# Tracing a nanobody interface, replacement by replacement

The target was uroporphyrin-III C-methyltransferase from Bacteroidales, or possibly one domain of it, and the binder was a nanobody (VHH).

Target sequence: MKIQIKIKRVYDEPSESDGLRVLVDKFWPRGVKKIDLPYDIWAKGIVPSDVLRQTFHKDIPTRFDEFAKQYAQELRKSEGFHSFIQDLKTRNTDTLTLLYASRFPKTNHALVLQKEIERVLK

Starting nanobody: DVQLQESGGGLVQAGGSLRLSCAASGSIFDFNSMGWWRQAPGKEREFVARIWGRRVKLLADSVKGRFTISIDSAENTLALQMNRLKPEDTAVYYCFAIDGKLYWGQGTQVTVSS

Predicted structure:
């Protein structure tokens, strides 16, 4: 079974092609009421750790290569990530869309997650 | 285990209306989202409509303005109101629900005659 992994900003309109919509931010997105956010799962167990977030703070876009390397290494050792992958295999879905709040579409943590999920599902 | 059951299908003249319902074996409020897909003979499945909770709705372009998706709290059902039906709407309509896992109903036939 091949699952397509997409990323989308949480504020963008949902699409019929989104499949399972998974929120991957630690905190609730600013400016969105809970009843107004179309998500299916809030996957707090695979977000960047508190230590990693504190290390990079607002600098993820400018230090993205450093961040991505450390976050990928963190995910590879994470029981939360392995559990998420096993659960994903049981969900009978063709597509998973990771939802993120960052305004930086080319330098955000969802890109790292996308690559790591694709790597383990290949 | 969750079971979904559609009802309300049938034969209708073009321009007519039908209302589909989908009942779940438990409370429909246990799902993050519910919706409808359809499949006509010899064609691939086609998305119709989806609702997250009771408020955020998405409809396929082909049915916008004609179909409405809603939750009927009193009946504990998902509903699809289909107006101004066309022969192209002829299909088996499947209810789906998501509570982290994806569940499908058995389908209900809708036939629109010209």
């Amino acid at each position: 079974m091949k699952i397509q992994i997409k990323i989308k900003r949480v504020y963008d309109e949902p699409s019929e092609s989104d499949g399972l919509r998974v929120l991957v931010d630690k905190f609730w997105p600013r400016g969105v009421k809970k009843i107004d956010l179309p998500y299916d799962i809030w996957a707090k167990g695979i977000v960047p750790s508190d230590v990693l977030r504190q290390t990079f703070h607002k600098d993820i876009p400018t230090r993205f290569d450093e961040f991505a390397k450390q976050y990928a290494q963190e995910l590879r050792k994470s029981e939360g990530f392995h559990s998420f992958i096993q659960d994903l295999k049981t969900r009978n879905t063709d597509t998973l869309t990771l939802l993120y709040a960052s305004r930086f579409p080319k330098t955000n943590h969802a890109l790292v997650l996308q690559k790591e999920i694709e790597r383990v599902l290949k | 285990d969750v079971q979904l059951q559609e009802s309300g299908g049938g034969l209708v003249q073009a321009g007519g209306s039908l209302r589909l319902s989908c009942a779940a074996s438990g409370s429909i409020f246990d799902f993050n989202s519910m919706g409808w897909w359809r499949q006509a003979p010899g064609k691939e499945r086609e998305f119709v409509a989806r609702i997250w909770g009771r408020r955020v709705k998405l409809l396929a372009d082909s049915v916008k303005g004609r179909f409405t998706i809603s939750i009927d709290s009193a009946e504990n059902t998902l509903a699809l109101q289909m107006n101004r039906l066309k022969p192209e709407d002829t299909a088996v309509y499947y209810c789906f629900a998501i509570d982290g896992k994806l569940y499908w109903g058995q389908g209900t036939q809708v036939t629109v005659s010209s």

Numbering runs sequentially along each chain, without an antibody scheme. The site combined the target's P14–R21 and I35–D40 stretches with the helical residue R91. It offered acidic side chains (E16, D36, D40) among nonpolar ones (L20, I35, P38). Every structure and outcome here came from a model prediction, and none from an experiment.

Each design was made from the running best and compared with it. Replacements always refer to the binder.

## Design 1: V56D

V56, in CDR2, rested against the target's D36 and P38. The V56D variant was predicted to bind far worse and was set aside. No reliable pose emerged, but the likely problem was a carboxylate placed beside acidic D36, at the cost of a nonpolar contact with proline.

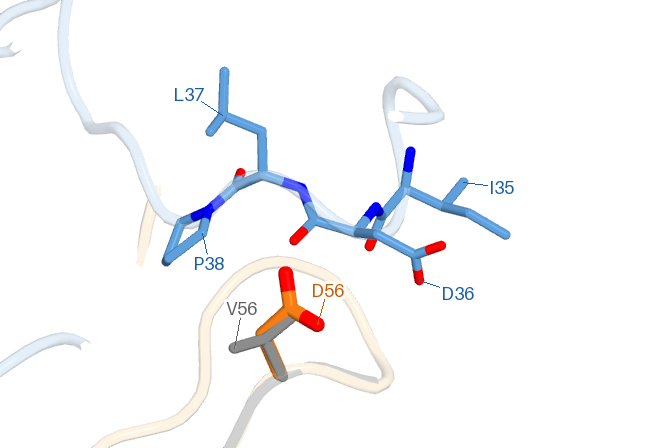
V56D laid onto the earlier pose near I35, D36, L37 and P38, with the old side chain gray, the new one orange and target residues blue. Each close-up shows one of several predicted models, with close polar atoms joined by dashes; some don't hold up in repeat predictions, and the text doesn't count them.

## Design 2: N32Q

N32, in CDR1, lay against the target's D40. With N32Q in place, modelled binding was about the same, so the running best stood. Glutamine also touched D40, and its extra methylene apparently added little.

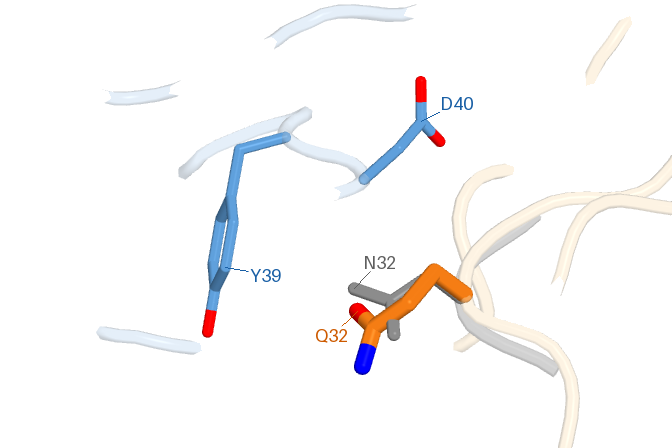
N32Q beside the target's Y39 and D40.

## Design 3: N32D and I98M

N32 touched the target's D40, while I98, in CDR3, met both L20 and D40. In this double variant, the binder's predicted hold was far weaker, and both replacements were dropped. The model found no dependable pose. Repulsion between the new aspartate and D40 was a reasonable suspect, although the methionine could also have contributed.

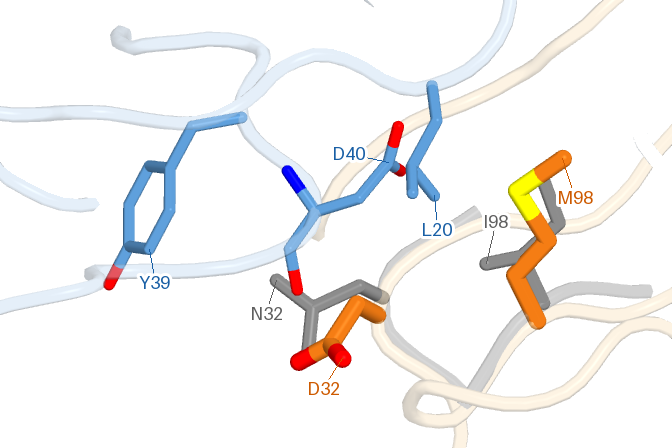
N32D and I98M near the target's L20, Y39 and D40.

## Design 4: L58V

L58, in CDR2, sat against the target's S15 and E16. L58V was expected to bind worse, and leucine stayed. Valine kept those neighbors and added P14, so the contacts did not explain the loss. Its shorter, beta-branched shape may have fitted the loop less well.

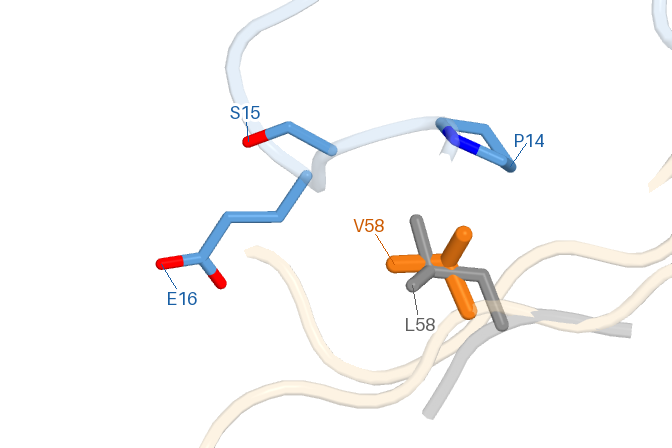
L58V against the target's P14, S15 and E16.

## Design 5: R50K

R50, in CDR2, formed a salt bridge with the target's D40 and a hydrogen bond to the G19 backbone. With R50K in place, the binder was predicted to bind better, and this became the running best.

Lysine kept the salt bridge but gave up the G19 bond. Elsewhere, the binder's N32 gained a hydrogen bond to the D40 backbone, and I98 left the target's L20. A slimmer cation may have let the binder settle more comfortably around D40.

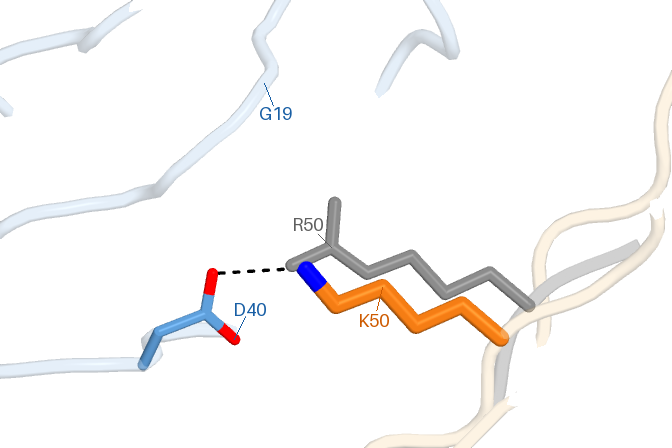
R50K with the target's G19 and D40.

## Design 6: L58F

L58 still bordered the target's S15 and E16. In the L58F variant, the computed hold was far weaker, so it was discarded.

Phenylalanine touched the same residues, but the binder's F47, W52 and V56 lost contact with E16, P14 and D36, respectively. The binder's D61 also came close to the like charge of E16. The rigid ring probably shifted the surrounding interface.

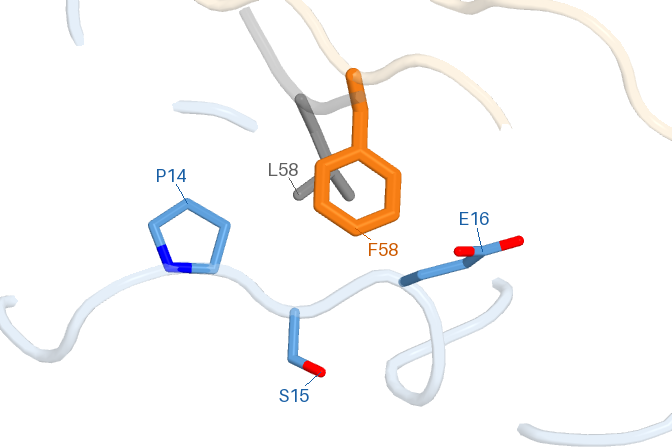
L58F beside the target's P14, S15 and E16.

## Design 7: S33D

S33, in CDR1, hydrogen-bonded to the target's D40. S33D was predicted to bind far worse and went no further. No trustworthy pose was available, but a larger, negatively charged side chain would probably have crowded and repelled D40.

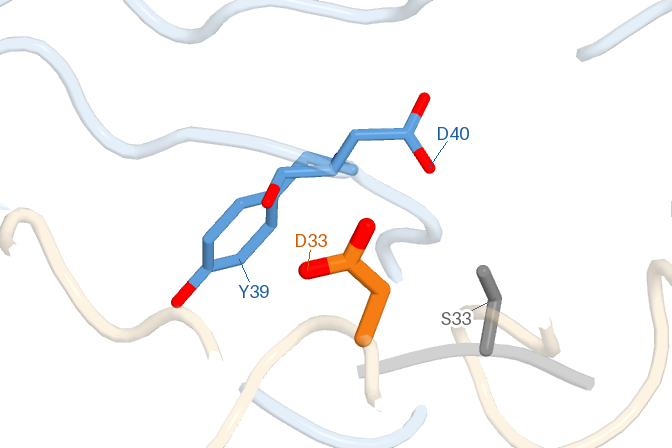
S33D near the target's Y39 and D40.

## Design 8: L58W

L58 again started against the target's S15 and E16. With L58W in place, modelled binding was far worse, and leucine remained.

Tryptophan kept those contacts, and the binder's L102 reached the target's R91. As with phenylalanine, however, F47 lost E16, W52 lost P14, and the binder's D61 approached E16. Together with valine, these results suggested a space suited to leucine's particular size and shape.

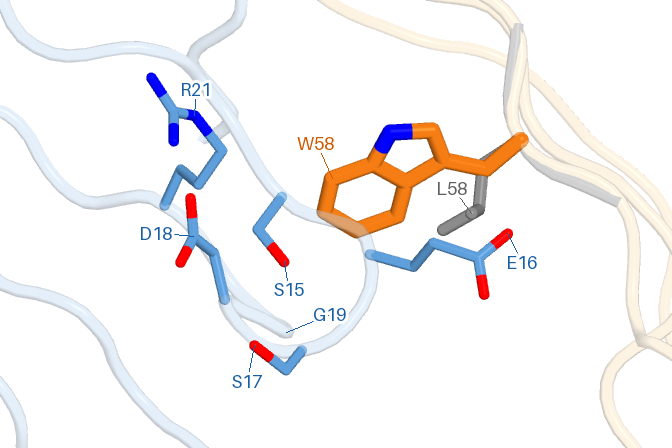
L58W, with the old binder laid onto the new pose, near the target's S15–G19 stretch and R21.

## Design 9: K50Y and R55I

In CDR2, K50 and R55 formed salt bridges with the target's D40 and D36, respectively. In the double variant, the predicted hold was far weaker, and neither replacement was kept. The model could not place the binder with confidence. Removing positive charge opposite an acidic surface was a plausible cause, as was tyrosine's bulk, but the effects could not be separated.

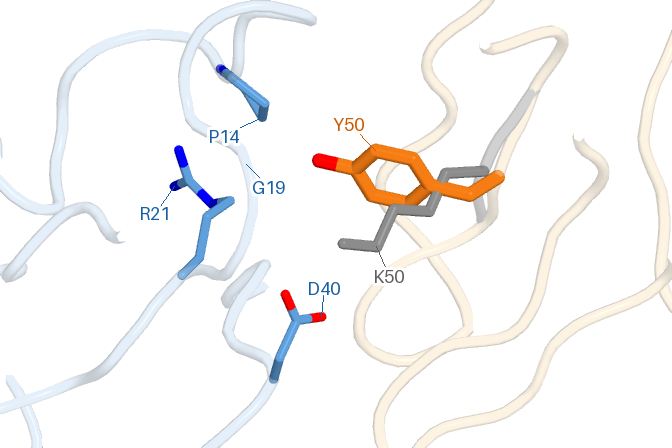
K50Y laid onto the earlier pose, near the target's P14, G19, R21 and D40.

## Design 10: N32Q and G53N

N32 now touched the target's Y39 and D40 and hydrogen-bonded to the D40 backbone. G53, in CDR2, only grazed I35. The pair was predicted to bind better, and both replacements entered the running best.

Q32 still touched Y39 and D40, but now bonded to the Y39 backbone. N53 lay against I35 and hydrogen-bonded to the backbone of K34 and I35. The binder's K50 regained its G19 bond, while framework R45 gained a hydrogen bond to the target's N92 and a salt bridge with D94. Since N32Q alone had been neutral, G53N seemed the likelier contributor, though that earlier comparison preceded R50K.

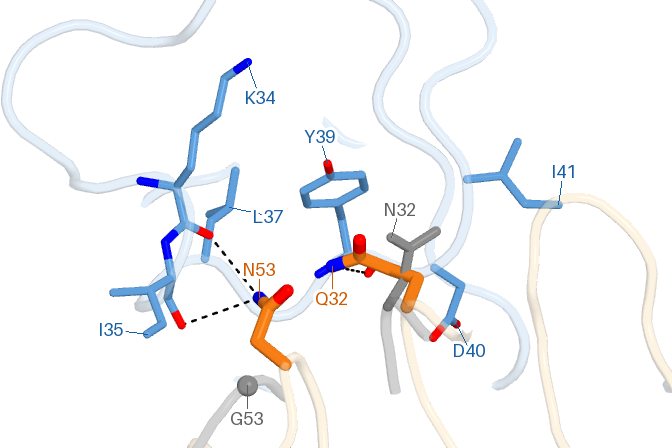
N32Q and G53N along the target's K34, I35, L37, Y39, D40 and I41.

## Design 11: G100D

G100, in CDR3, hydrogen-bonded through its backbone to the target's R91. With G100D in place, expected binding was about the same, and glycine was retained. Aspartate preserved that bond but formed no salt bridge with R91. A backbone contact can survive a new side chain, which probably explained the tolerance.

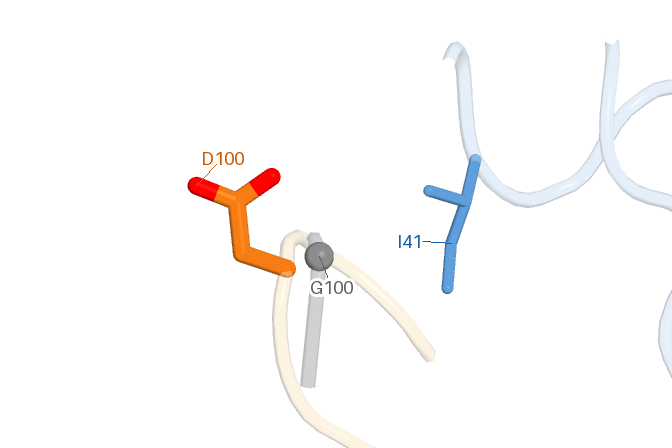
G100D with the target's I41.

## Design 12: L58F

In the updated running best, L58 rested on the target's P14 and S15. In the L58F variant, the modelled hold was weaker, so leucine stayed. Phenylalanine touched P14, S15 and also E16. The penalty was milder than before and not evident from the contacts, although a poorer shape match remained plausible.

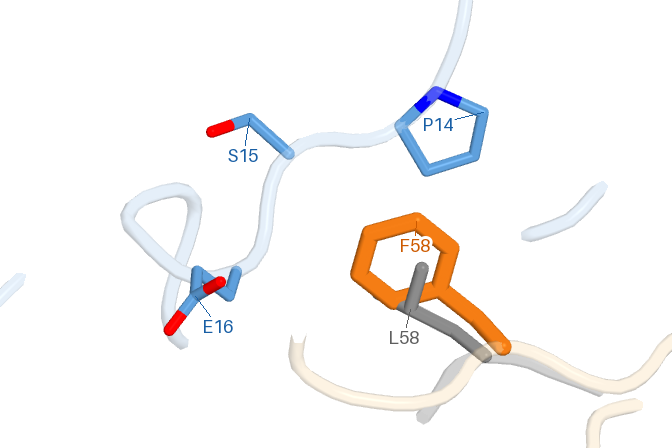
L58F next to the target's P14, S15 and E16.

## Design 13: V56I

V56 lay against the target's D36 and P38. V56I was predicted to bind about the same and was not adopted. Isoleucine additionally reached L37, and the binder's Q32 gained a hydrogen bond to Y39. Unlike aspartate, it preserved the position's nonpolar character, which seemed to matter more than extra contact.

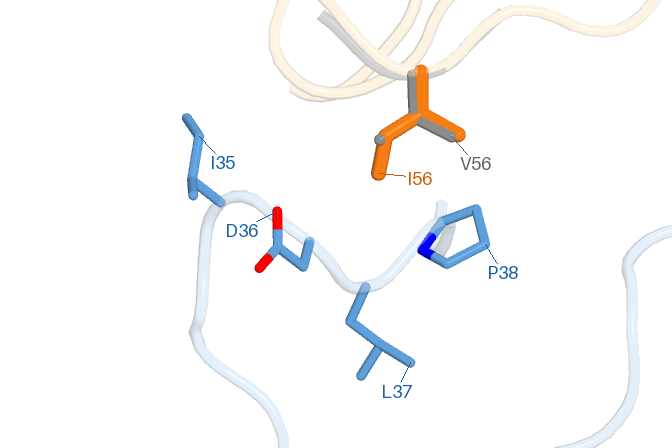
V56I beside the target's I35, D36, L37 and P38.

## Design 14: R55N

R55 touched the target's I35 and formed a salt bridge with D36. With R55N in place, computed binding was essentially unchanged, and arginine stayed.

Asparagine hydrogen-bonded to D36 and the I35 backbone, while the binder's K50 lost its G19 bond. Neutral hydrogen bonds could apparently stand in for this salt bridge. The isoleucine in design 9 could have supplied neither through its side chain.

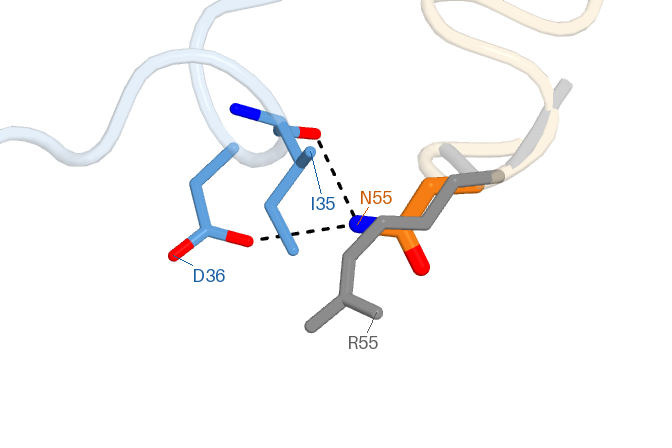
R55N with the target's I35 and D36.

## Design 15: L102S

L102, in CDR3, only brushed the target's R91, N92 and T93. In the L102S variant, the predicted hold was stronger, making it the running best. Serine sat against R91 and hydrogen-bonded to it. A small hydroxyl probably suited this polar patch better than a poorly engaged hydrophobic side chain.

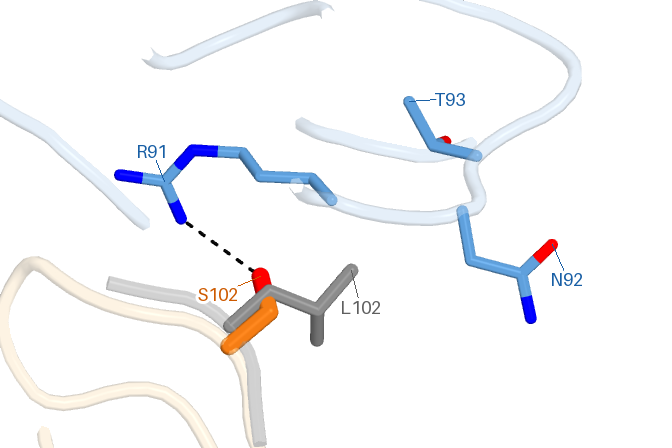
L102S near the target's R91, N92 and T93.

## Design 16: S33A and G100T

S33 hydrogen-bonded to the target's D40, and the G100 backbone to R91. The pair was expected to bind about the same, so neither replacement was carried forward.

Alanine made only glancing contact with D40, while threonine kept the backbone bond to R91. Unless the effects cancelled, the serine's hydrogen bond was dispensable. That suggested S33D had suffered more from added charge or size than from losing the hydroxyl.

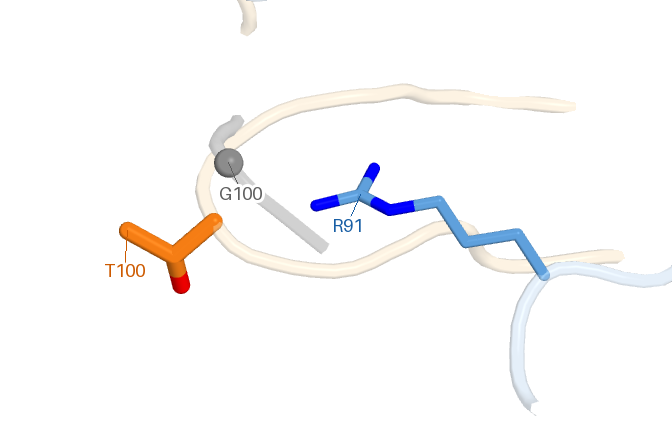
G100T with the target's R91.

## Design 17: N53V

N53 now hydrogen-bonded to the target's backbone at K34, I35 and L37, and lay against I35. With N53V in place, predicted binding was far worse, and asparagine was kept.

Valine retained only the I35 packing. Although the binder's Q32 gained a bond to Y39, R45 lost its D94 salt bridge and S102 no longer nestled against R91. The likeliest cause was that a hydrocarbon side chain could not satisfy the target's exposed backbone groups.

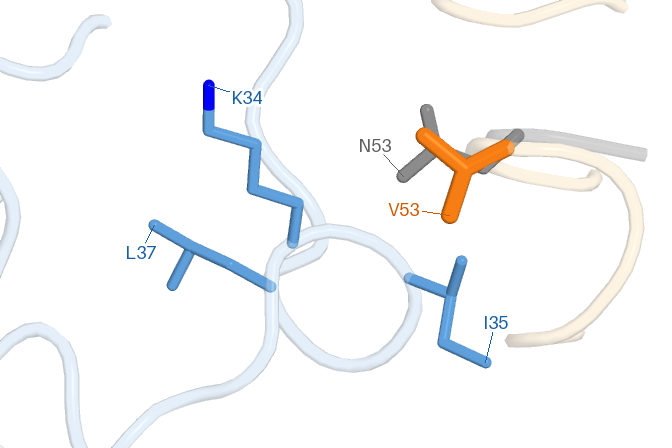
N53V beside the target's K34, I35 and L37.

## Design 18: N53L

N53 began with the same bonds to the target's K34, I35 and L37 backbone. In the N53L variant, the computed hold was weaker, and the running best stood.

Leucine touched I35 without hydrogen bonding, and the binder's S102 again lost its packing against R91. Leucine resembles asparagine in shape, which may explain why it cost less than valine. Both results pointed to the amide as the useful feature.

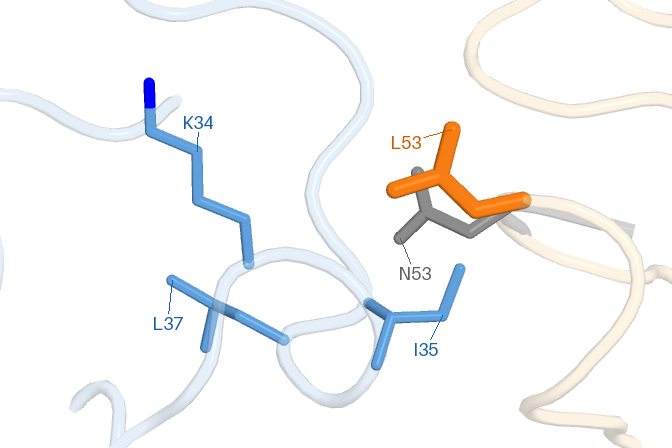
N53L beside the target's K34, I35 and L37.

## Design 19: Q32M and I98H

Q32 touched the target's Y39 and D40 and bonded to the Y39 backbone, while I98 rested on D40. This variant was predicted to bind far worse, and both replacements were dropped.

Methionine kept the packing but lost the hydrogen bond, histidine touched L20 and D40, and the binder's N53 lost its bond to L37. Weakened backbone recognition was a plausible explanation, but neither replacement could be blamed alone.

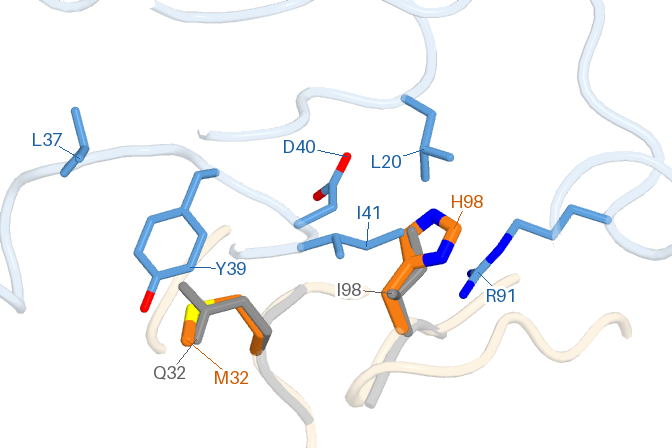
Q32M and I98H among the target's L20, L37, Y39, D40, I41 and R91.

## The resulting nanobody

The overall best was design 15, carrying N32Q, R50K, G53N and L102S. It was predicted to bind far better than the starting nanobody, with a confidently modelled interface.

Final sequence: DVQLQESGGGLVQAGGSLRLSCAASGSIFDFQSMGWWRQAPGKEREFVAKIWNRRVKLLADSVKGRFTISIDSAENTLALQMNRLKPEDTAVYYCFAIDGKSYWGQGTQVTVSS

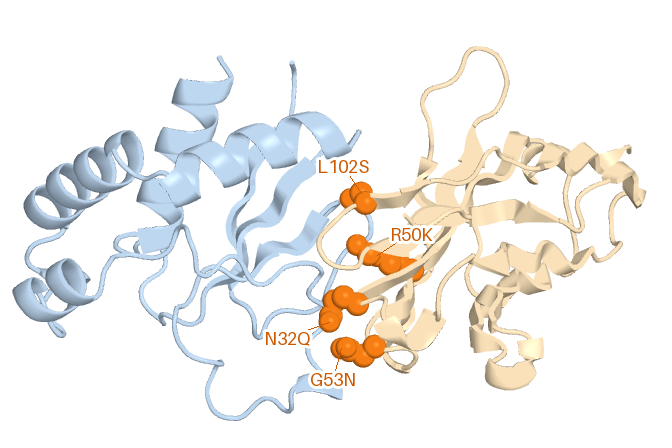
The final complex, with the target pale blue, the binder pale orange and side chains that differ from the start as orange spheres.

## What this target wants from a binder

The predictions favored an interface centered on the target's D40. The binder's K50 supplied a salt bridge, with lysine preferred to arginine. W52, which was never varied, hydrogen-bonded to D40 and packed among the target's P14, R21, P38 and Y39.

Around that center, the predictions favored polar side chains that reached the target's backbone. The clearest case was asparagine at binder position 53, facing K34, I35 and L37. Glutamine at 32 played a similar role at Y39, though without a demonstrated advantage over asparagine. On the other flank, serine at 102 suited the target's R91, and the unvaried R45 engaged N92 and D94.

Binder position 58 favored leucine over every alternative tried, while 56 accepted valine or isoleucine. Position 55 worked with arginine or asparagine opposite D36, position 33 appeared to need only a small neutral residue, and position 100 was permissive because its backbone made the contact.

The predictions argued against aspartate at 33 or 56, and possibly 32, all of which faced target aspartates. They also disfavored aromatic rings or valine at 58 and hydrophobic side chains at 53. Changes at 98 were tried only in pairs, both predicted to bind far worse, so isoleucine remained the cautious choice there.